Interviewer: The target is a DUF1292 domain-containing protein.

Target sequence: MATVMNITEINIITVDKSDDVWLIEGEITFEEELLTTFQANYNSITGEFEELDIETDPKDYDEDDLKEMILKAVENYE

Starting binder: NPFDGLSPEERERRIIILRRIMDILMIILRILVALQQRSGSSYLMSQIKQIFNIMQIIRKKIRALRQ

The predicted pose of the binder on its target:
């Protein structure tokens, strides 16, 4: 039995879309007040994350859910 | 782990310093991205990528200090 940390919020600090690989910097809030930073490299041509780096990595979270939430947050960032 | 010889207090002090540096870099990054978006400058593209790389190195150090 595994306990999965819920992701409650993604806050985008900066997105650089000047190249095909987008550079994303932001914050992740895991359940309650567990706040950490992340950066990601998103290949806008392939639709895949090439890198996802989290400062404080809780071991049990849904990485696919995180990626989906990051992209949704980036779409709303403007 | 290059930080195995450090006490928990020394590790935490270094983490605090590294986070402060990262906070400053985040501010600089937001400014540079905004300027690059307006100018299309290839010089700014290069600087932005360097800052991302530095921040990645800092995050790796923080994780190593927590092990």
């Amino acid at each position: 039995m595994a306990t999965v940390m819920n992701i409650t919020e993604i806050n985008i600090i900066t997105v650089d879309k000047s190249d095909d690989v987008w550079l994303i910097e932001g914050e992740i809030t895991f359940e309650e007040e567990l706040l950490t930073t992340f950066q990601a490299n998103y290949n806008s041509i392939t639709g895949e994350f090439e890198e996802l780096d989290i400062e404080t990595d809780p071991k049990d979270y849904d990485e696919d859910d995180l990626k989906e939430m990051i992209l949704k947050a980036v779409e709303n960032y403007e | 782990n290059p930080f195995d010889g450090l006490s928990p207090e020394e590790r935490e002090r270094r983490i605090i310093i590294l986070r402060r540096i990262m906070d400053i870099l985040m501010i600089i990054l937001r400014i540079l991205v905004a300027l690059q978006q307006r100018s299309g400058s290839s010089y700014l593209m290069s600087q932005i990528k360097q800052i991302f790389n530095i921040m990645q190195i800092i995050r790796k150090k923080i994780r190593a200090l927590r092990q």

All structures and outcomes here are computed predictions, with no binding measured.

Is the binder variant F52→R + R63→K predicted to bind more tightly than the start?

Designer: No, predicted binding is far weaker. On the binder's second helix, F52 lies against target L23, I24, E25 and Q39, while R63 forms a salt bridge with target D53. The variant cannot be placed reliably, perhaps because arginine is a poor substitute for a flat, nonpolar ring.

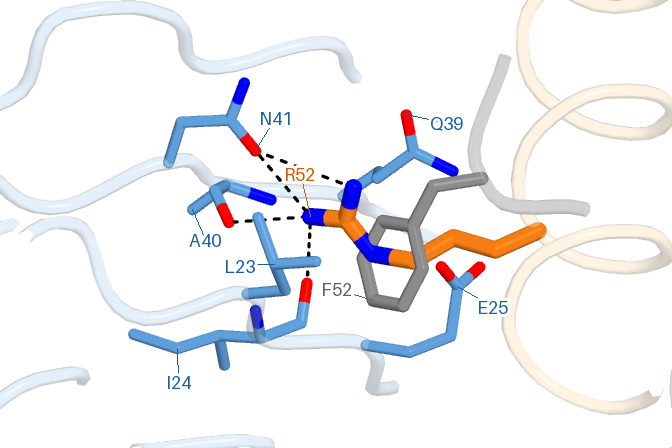
F52→R near target L23, I24, E25 and Q39, with the old side chain gray, the new orange and target residues blue. Throughout, dashed lines are the polar contacts of just the one model drawn; the text follows the consensus of the predictions, so the two can differ.

Interviewer: Does R59→E + R63→V bring a predicted gain in affinity?

Designer: No, it reduces predicted affinity. Binder R59 and R63 pair with target E25 and D53, respectively. The variant sits differently, with E59 touching only target E55 and V63 making no lasting contact. Removing positive charge probably suits this acidic surface badly.

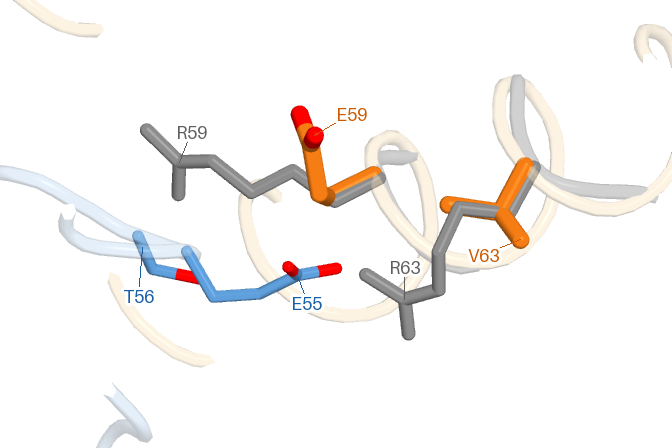
R59→E + R63→V near target E55 and T56, with the old binder overlaid on the new pose.

Interviewer: Evaluate R30→F + K49→M: better, worse or equivalent?

Designer: A far worse binder, as modelled. Binder R30, on the first helix, rests against target I13, and K49, on the second, pairs with target D19. No dependable arrangement emerges afterward. Lost charge may matter, though neither mutation is isolated.

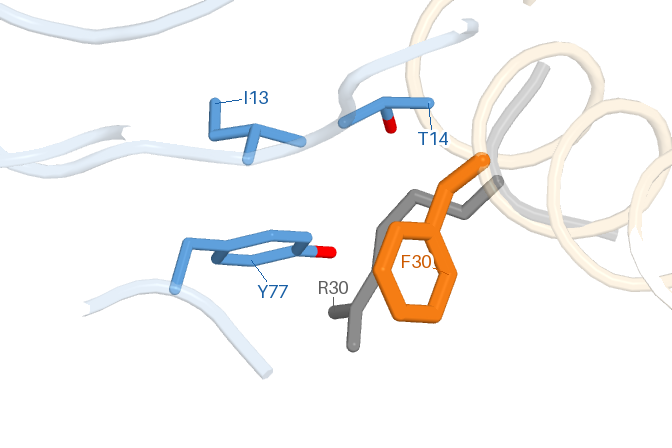
R30→F near target I13 and T14, overlaid on the earlier pose.

Interviewer: Should F52→T + R59→L bind more tightly than the best design so far?

Designer: No, computed binding is much weaker, and the placement is uncertain. The binder gives up its aromatic ring along with the arginine that reaches target E25 and T37. Threonine covers less surface, and leucine's side chain cannot make those polar bonds.

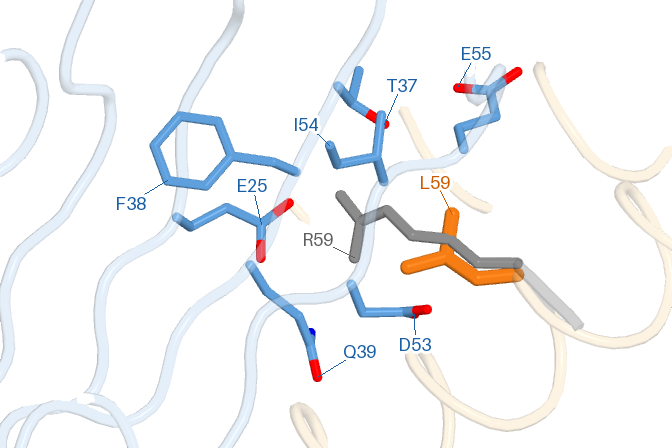
R59→L near target E25, T37 and Q39, overlaid on the earlier pose.

Interviewer: Is R59→E + I62→K expected to raise affinity?

Designer: No, predicted affinity falls sharply. Binder I62, a helical turn beyond R59, leans on target E55. Lysine there might seem complementary, but no convincing complex forms, plausibly because binder E59 would face acidic target residues.

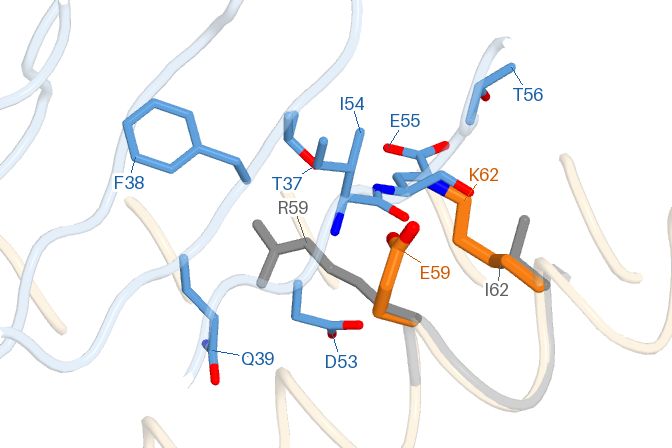
R59→E + I62→K near target D53 and E55, overlaid on the earlier pose.

Interviewer: Is R19→K + Q56→R better, worse or equivalent?

Designer: Worse, in the prediction. Binder R19, on the first helix, forms a salt bridge with target E55, and Q56, on the second, hydrogen-bonds to target E51. The new contacts are uncertain, but extra positive charge alone appears insufficient.

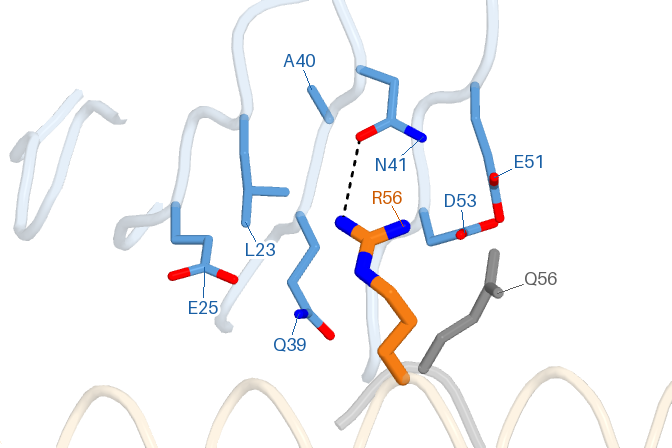
Q56→R near target Q39, E51 and D53.

Interviewer: Does M26→R + M45→R tighten predicted binding?

Designer: Yes, it is predicted to bind more tightly and becomes the best design so far. On the binder's first helix, M26 simply touches target T37; R26 keeps that contact and adds salt bridges to target E25 and E27. On the second, R45 stays against target D19 and now hydrogen-bonds to target S18. Binder Q56 and R59 also gain hydrogen bonds to target Q39. Matching the target's acids probably helps, though either mutation could contribute.

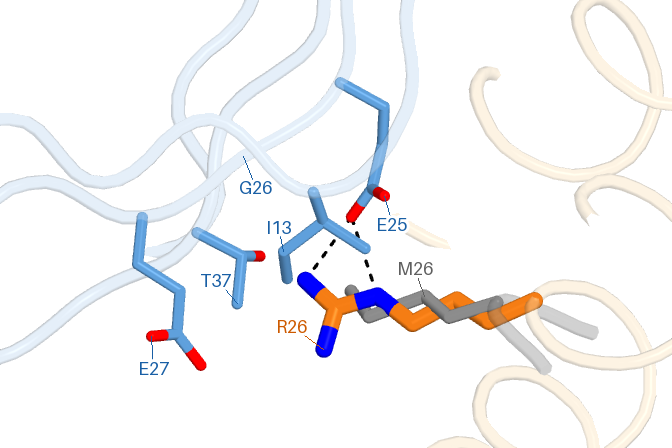
M26→R near target E25, E27 and T37.

Interviewer: With those carried forward, is R26→I + Q56→R a predicted affinity gain?

Designer: No, computed affinity drops greatly, with no trustworthy placement. Isoleucine cannot keep the salt bridges to target E25 and E27, and arginine may fit poorly where binder Q56 bonds to target Q39 and E51.

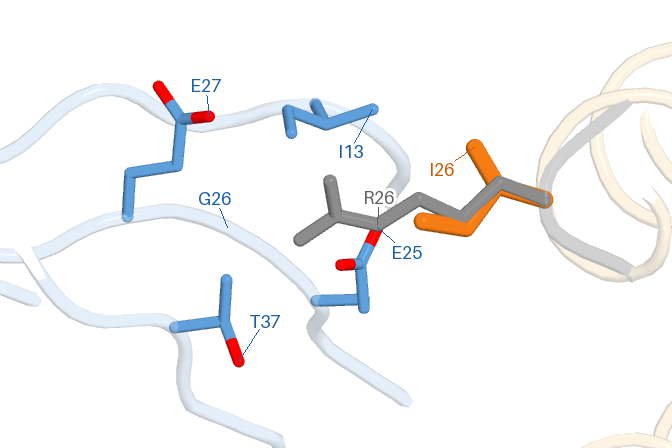
R26→I near target E25 and E27, overlaid on the earlier pose.

Interviewer: How does Q36→L + I48→Y compare?

Designer: It is a much worse binder in the model. Binder Q36, on the first helix, grazes target D16 and S18, while L36 makes no stable contact. On the second, Y48 keeps isoleucine's contact with target D16, reaches L23 and hydrogen-bonds to T14. However, binder R26 loses its bridge to target E27, and Q56 its bond to target E51, so the larger ring may disturb the fit elsewhere.

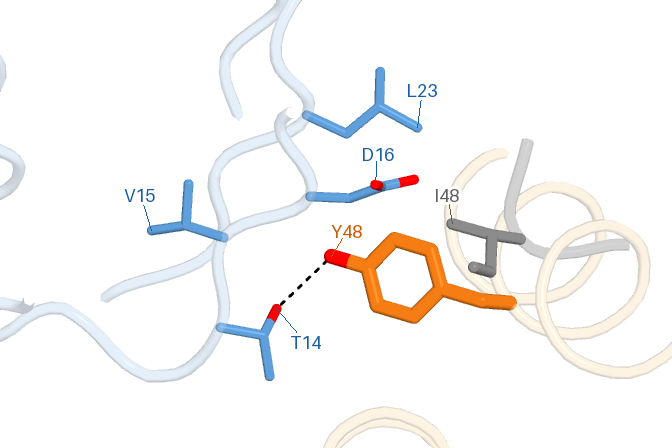
I48→Y near target T14, D16 and L23.

Interviewer: Is tighter binding expected from R59→V + R66→Q?

Designer: No, predicted binding is far weaker, and the binder's position is unresolved. Its R59 bonds to target E25, T37 and Q39, while R66, near the second helix's end, holds target E55 and T56. Valine lacks arginine's reach, and both replacements lack its charge.

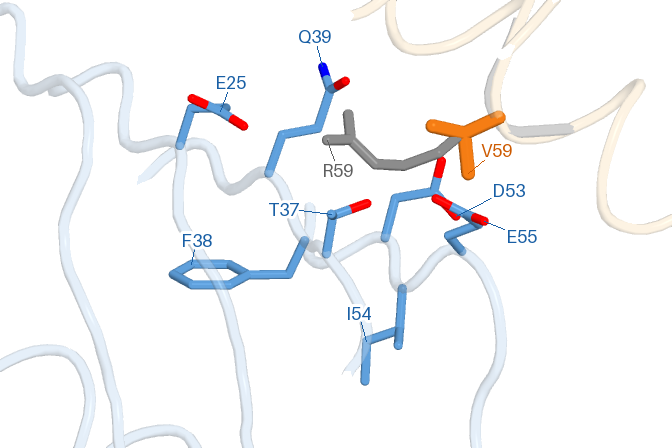
R59→V near target E25, T37 and Q39, overlaid on the earlier pose.

Interviewer: Does M55→Y + R63→K improve computed affinity?

Designer: No, computed affinity is much lower. Binder M55 lies against target E25, and R63 bonds to target D53 and the I54 backbone. The variant has no reliable fit. Tyrosine's bulk or lysine's more limited hydrogen bonding could be responsible.

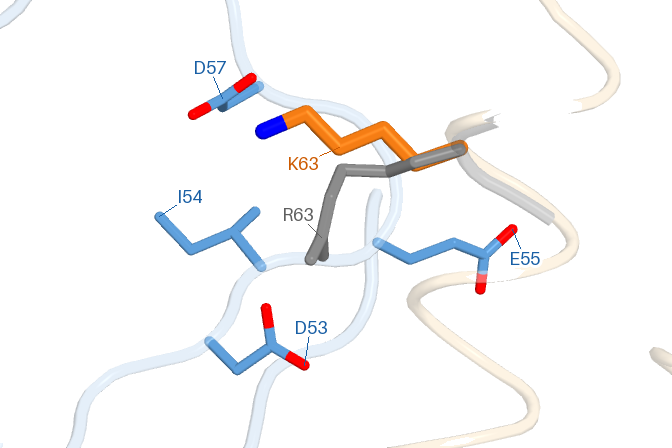
R63→K near target D53, I54 and E55, overlaid on the earlier pose.

Interviewer: Evaluate R45→Y + Q56→D: better, worse or equivalent?

Designer: Far worse, as predicted, with no clear docking position. Binder R45 hydrogen-bonds to target S18, and Q56 to target Q39 and E51. Aspartate is shorter than glutamine and may be repelled by target E51 and D53.

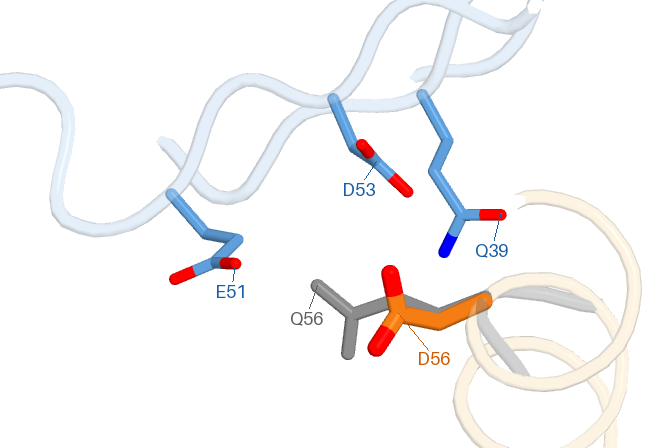
Q56→D near target Q39, E51 and D53, overlaid on the earlier pose.

Interviewer: Does R26→I + I62→Y bind more tightly in the model?

Designer: No, modelled binding is much weaker. Binder I26 only brushes target I13, giving up the bridges to target E25 and E27, while Y62 touches target E55 as isoleucine does. The lost charge pairing seems the likelier cause.

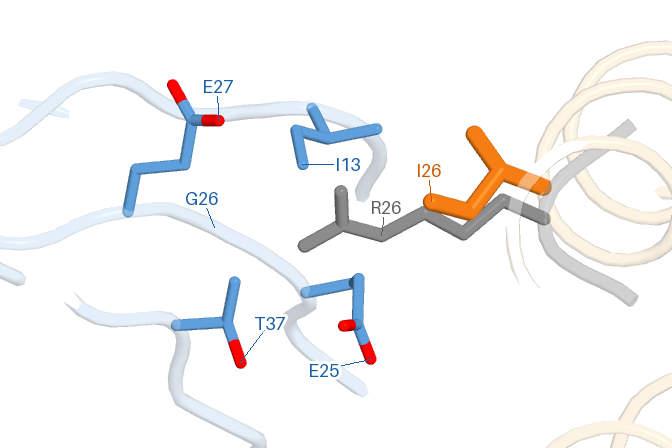
R26→I near target I13, E25 and E27.

Interviewer: Is Q36→H + M55→Y predicted to gain affinity?

Designer: No, predicted affinity falls steeply. Binder H36 turns a glancing contact into hydrogen bonds with target D16 and S18, and Y55 trades methionine's contact with target E25 for I13, E27 and T37. But the binder shifts, breaking the salt bridges from its R19 to target E55 and its R26 to target E25. Those losses may outweigh the additions.

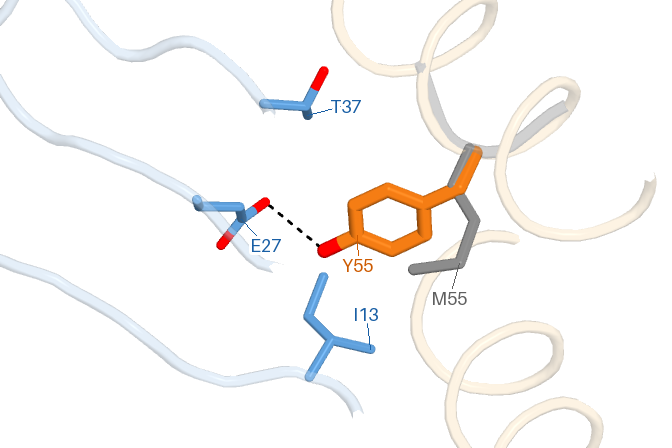
M55→Y near target I13, E27 and T37, with the old binder overlaid on the new pose.

Interviewer: Where does F52→Y + Q56→K stand against the best design so far?

Designer: It is predicted to bind worse. Binder Y52 keeps the ring's contacts and adds hydrogen bonds to target T14 and the L23 backbone. Binder K56 forms a salt bridge with target E51 but loses glutamine's hold on target Q39. That loss may matter, though the contacts give no clear explanation.

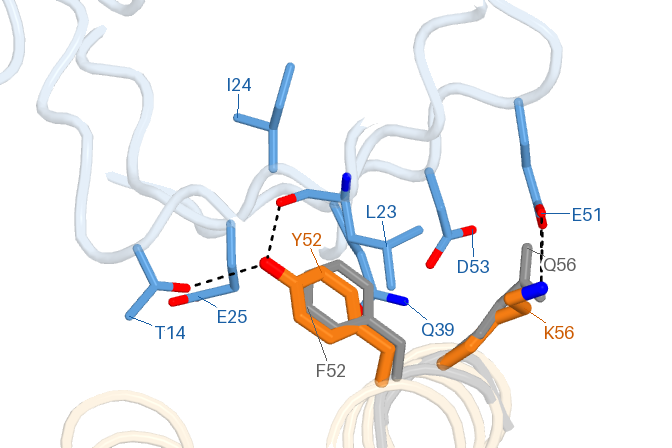
F52→Y + Q56→K near target T14, L23, Q39 and E51.

Interviewer: Should R19→K + M55→Y bind more tightly?

Designer: No, expected binding is far weaker, with no settled placement. The mutations alter the binder's R19 bridge to target E55 and its M55 contact with target E25. Tyrosine at 55 now accompanies large losses with different partners, suggesting that flexible methionine fits better.

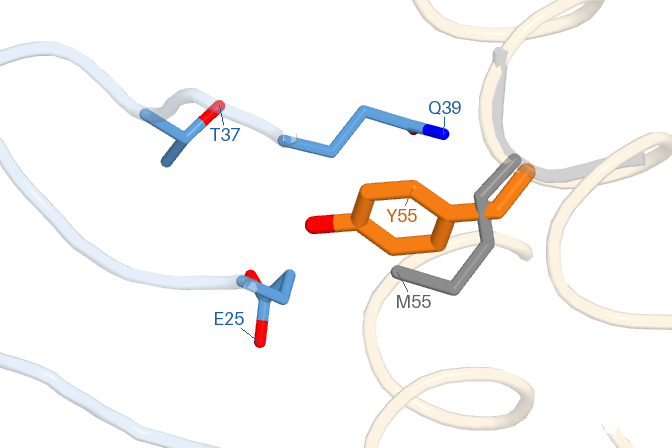
M55→Y near target E25, T37 and Q39, overlaid on the earlier pose.

Interviewer: Does R59→K + I62→A increase predicted affinity?

Designer: No, it lowers predicted affinity. Binder K59 lies against target T37, F38 and Q39 but lacks arginine's hydrogen bonds and its bridge to target E25. Binder A62 loses touch with target E55. Both replacements may be too short, despite the conserved charge.

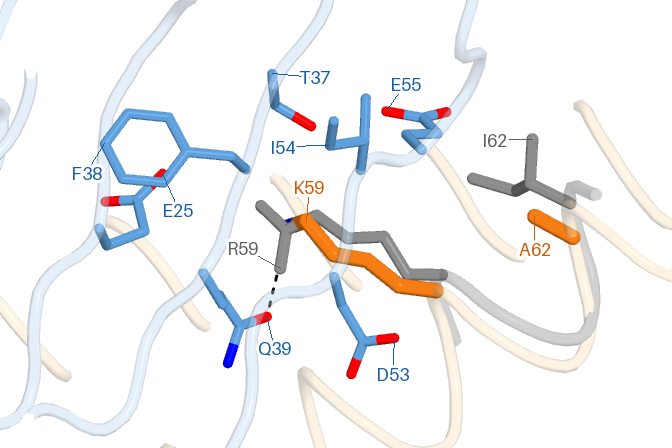
R59→K + I62→A near target E25, T37, Q39 and E55.

Interviewer: Is D23→R + K60→R better, worse or equivalent?

Designer: A better binder by prediction, so both mutations are kept. On the binder's second helix, K60 hardly reaches target D53, whereas R60 forms salt bridges with target E51 and D53, although binder R66 loses its bridge to target E55. Position 23, on the first helix, has no persistent contact before or after, but reversing its charge may help at a distance. The contributions cannot be separated.

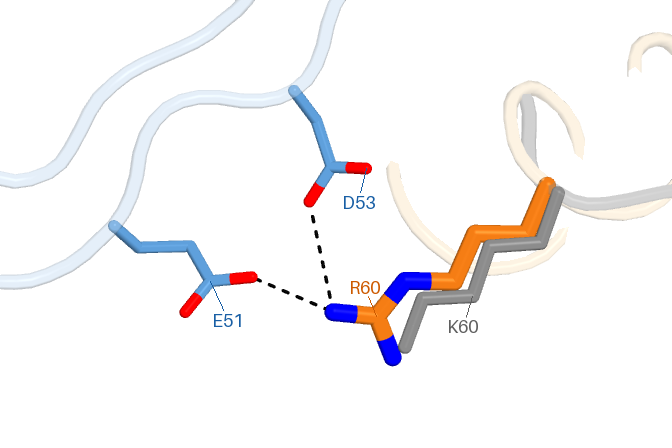
K60→R near target E51 and D53.

Interviewer: Is M22→L + I58→T predicted to bind more tightly than that design?

Designer: Yes, predicted binding is tighter, and both mutations stay. Neither original residue touches the target consistently. Binder L22, on the first helix, just skims target T37 and E55, and T58, on the second, still makes no regular contact. Elsewhere, binder R26 gains a hydrogen bond to the target's G26 backbone, while R59 loses contact with target D53 and I54. Subtle repacking is possible, but the mutated residues' contacts do not explain the gain.

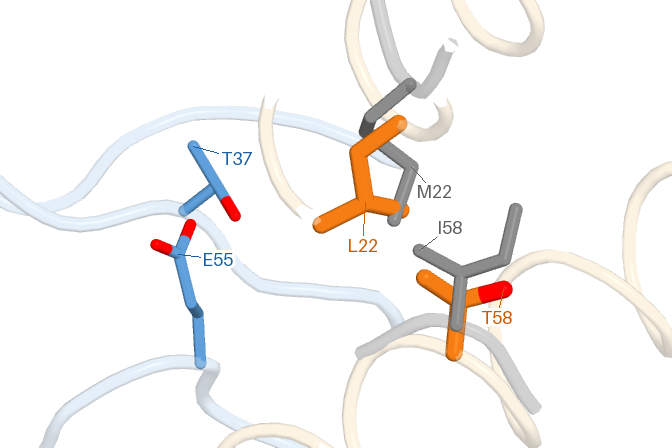
M22→L + I58→T near target T37 and E55.

Interviewer: Which design is best overall?

Designer: The one carrying M22→L + D23→R + M26→R + M45→R + I58→T + K60→R. It is predicted to bind far better than the start, and its interface is modelled with confidence.

Final binder: NPFDGLSPEERERRIIILRRILRILRIILRILVALQQRSGSSYLRSQIKQIFNIMQITRRKIRALRQ

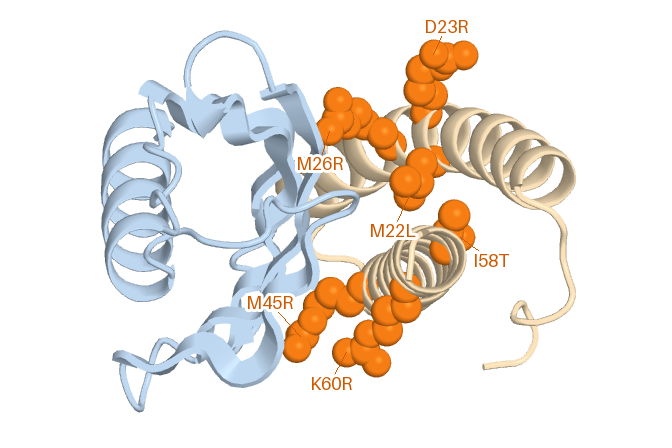
The whole final complex, with the target pale blue, the binder pale orange and side chains that differ from the start as orange spheres.

Interviewer: What does this target want from a binder?

Designer: The predictions favor helices that present well-placed arginines to the target's acidic strands and loops. Binder R26 pairs with target E25 and E27, R59 with target E25, R60 with target E51 and D53, R63 with target D53, and R19 with target E55. Arginine's reach and broad hydrogen-bonding tip seem useful here, while lysine serves at binder position 49, opposite target D19.

Among those charges, the predictions favor uncharged side chains that fit closely: binder F52 against target L23, I24 and Q39, Q56 bonded to target Q39, and flexible M55 against target E25. Nonpolar binder L29, V33 and I48 cover the area around target T14 and D16, and I62 rests on target E55.

They disfavor replacing the binder's arginines at 26, 59 or 63, putting a charge at 56, or introducing tyrosine at 48 or 55, where new contacts come alongside broken salt bridges elsewhere. Because every variant changes a pair of residues, each preference for a single position remains an inference.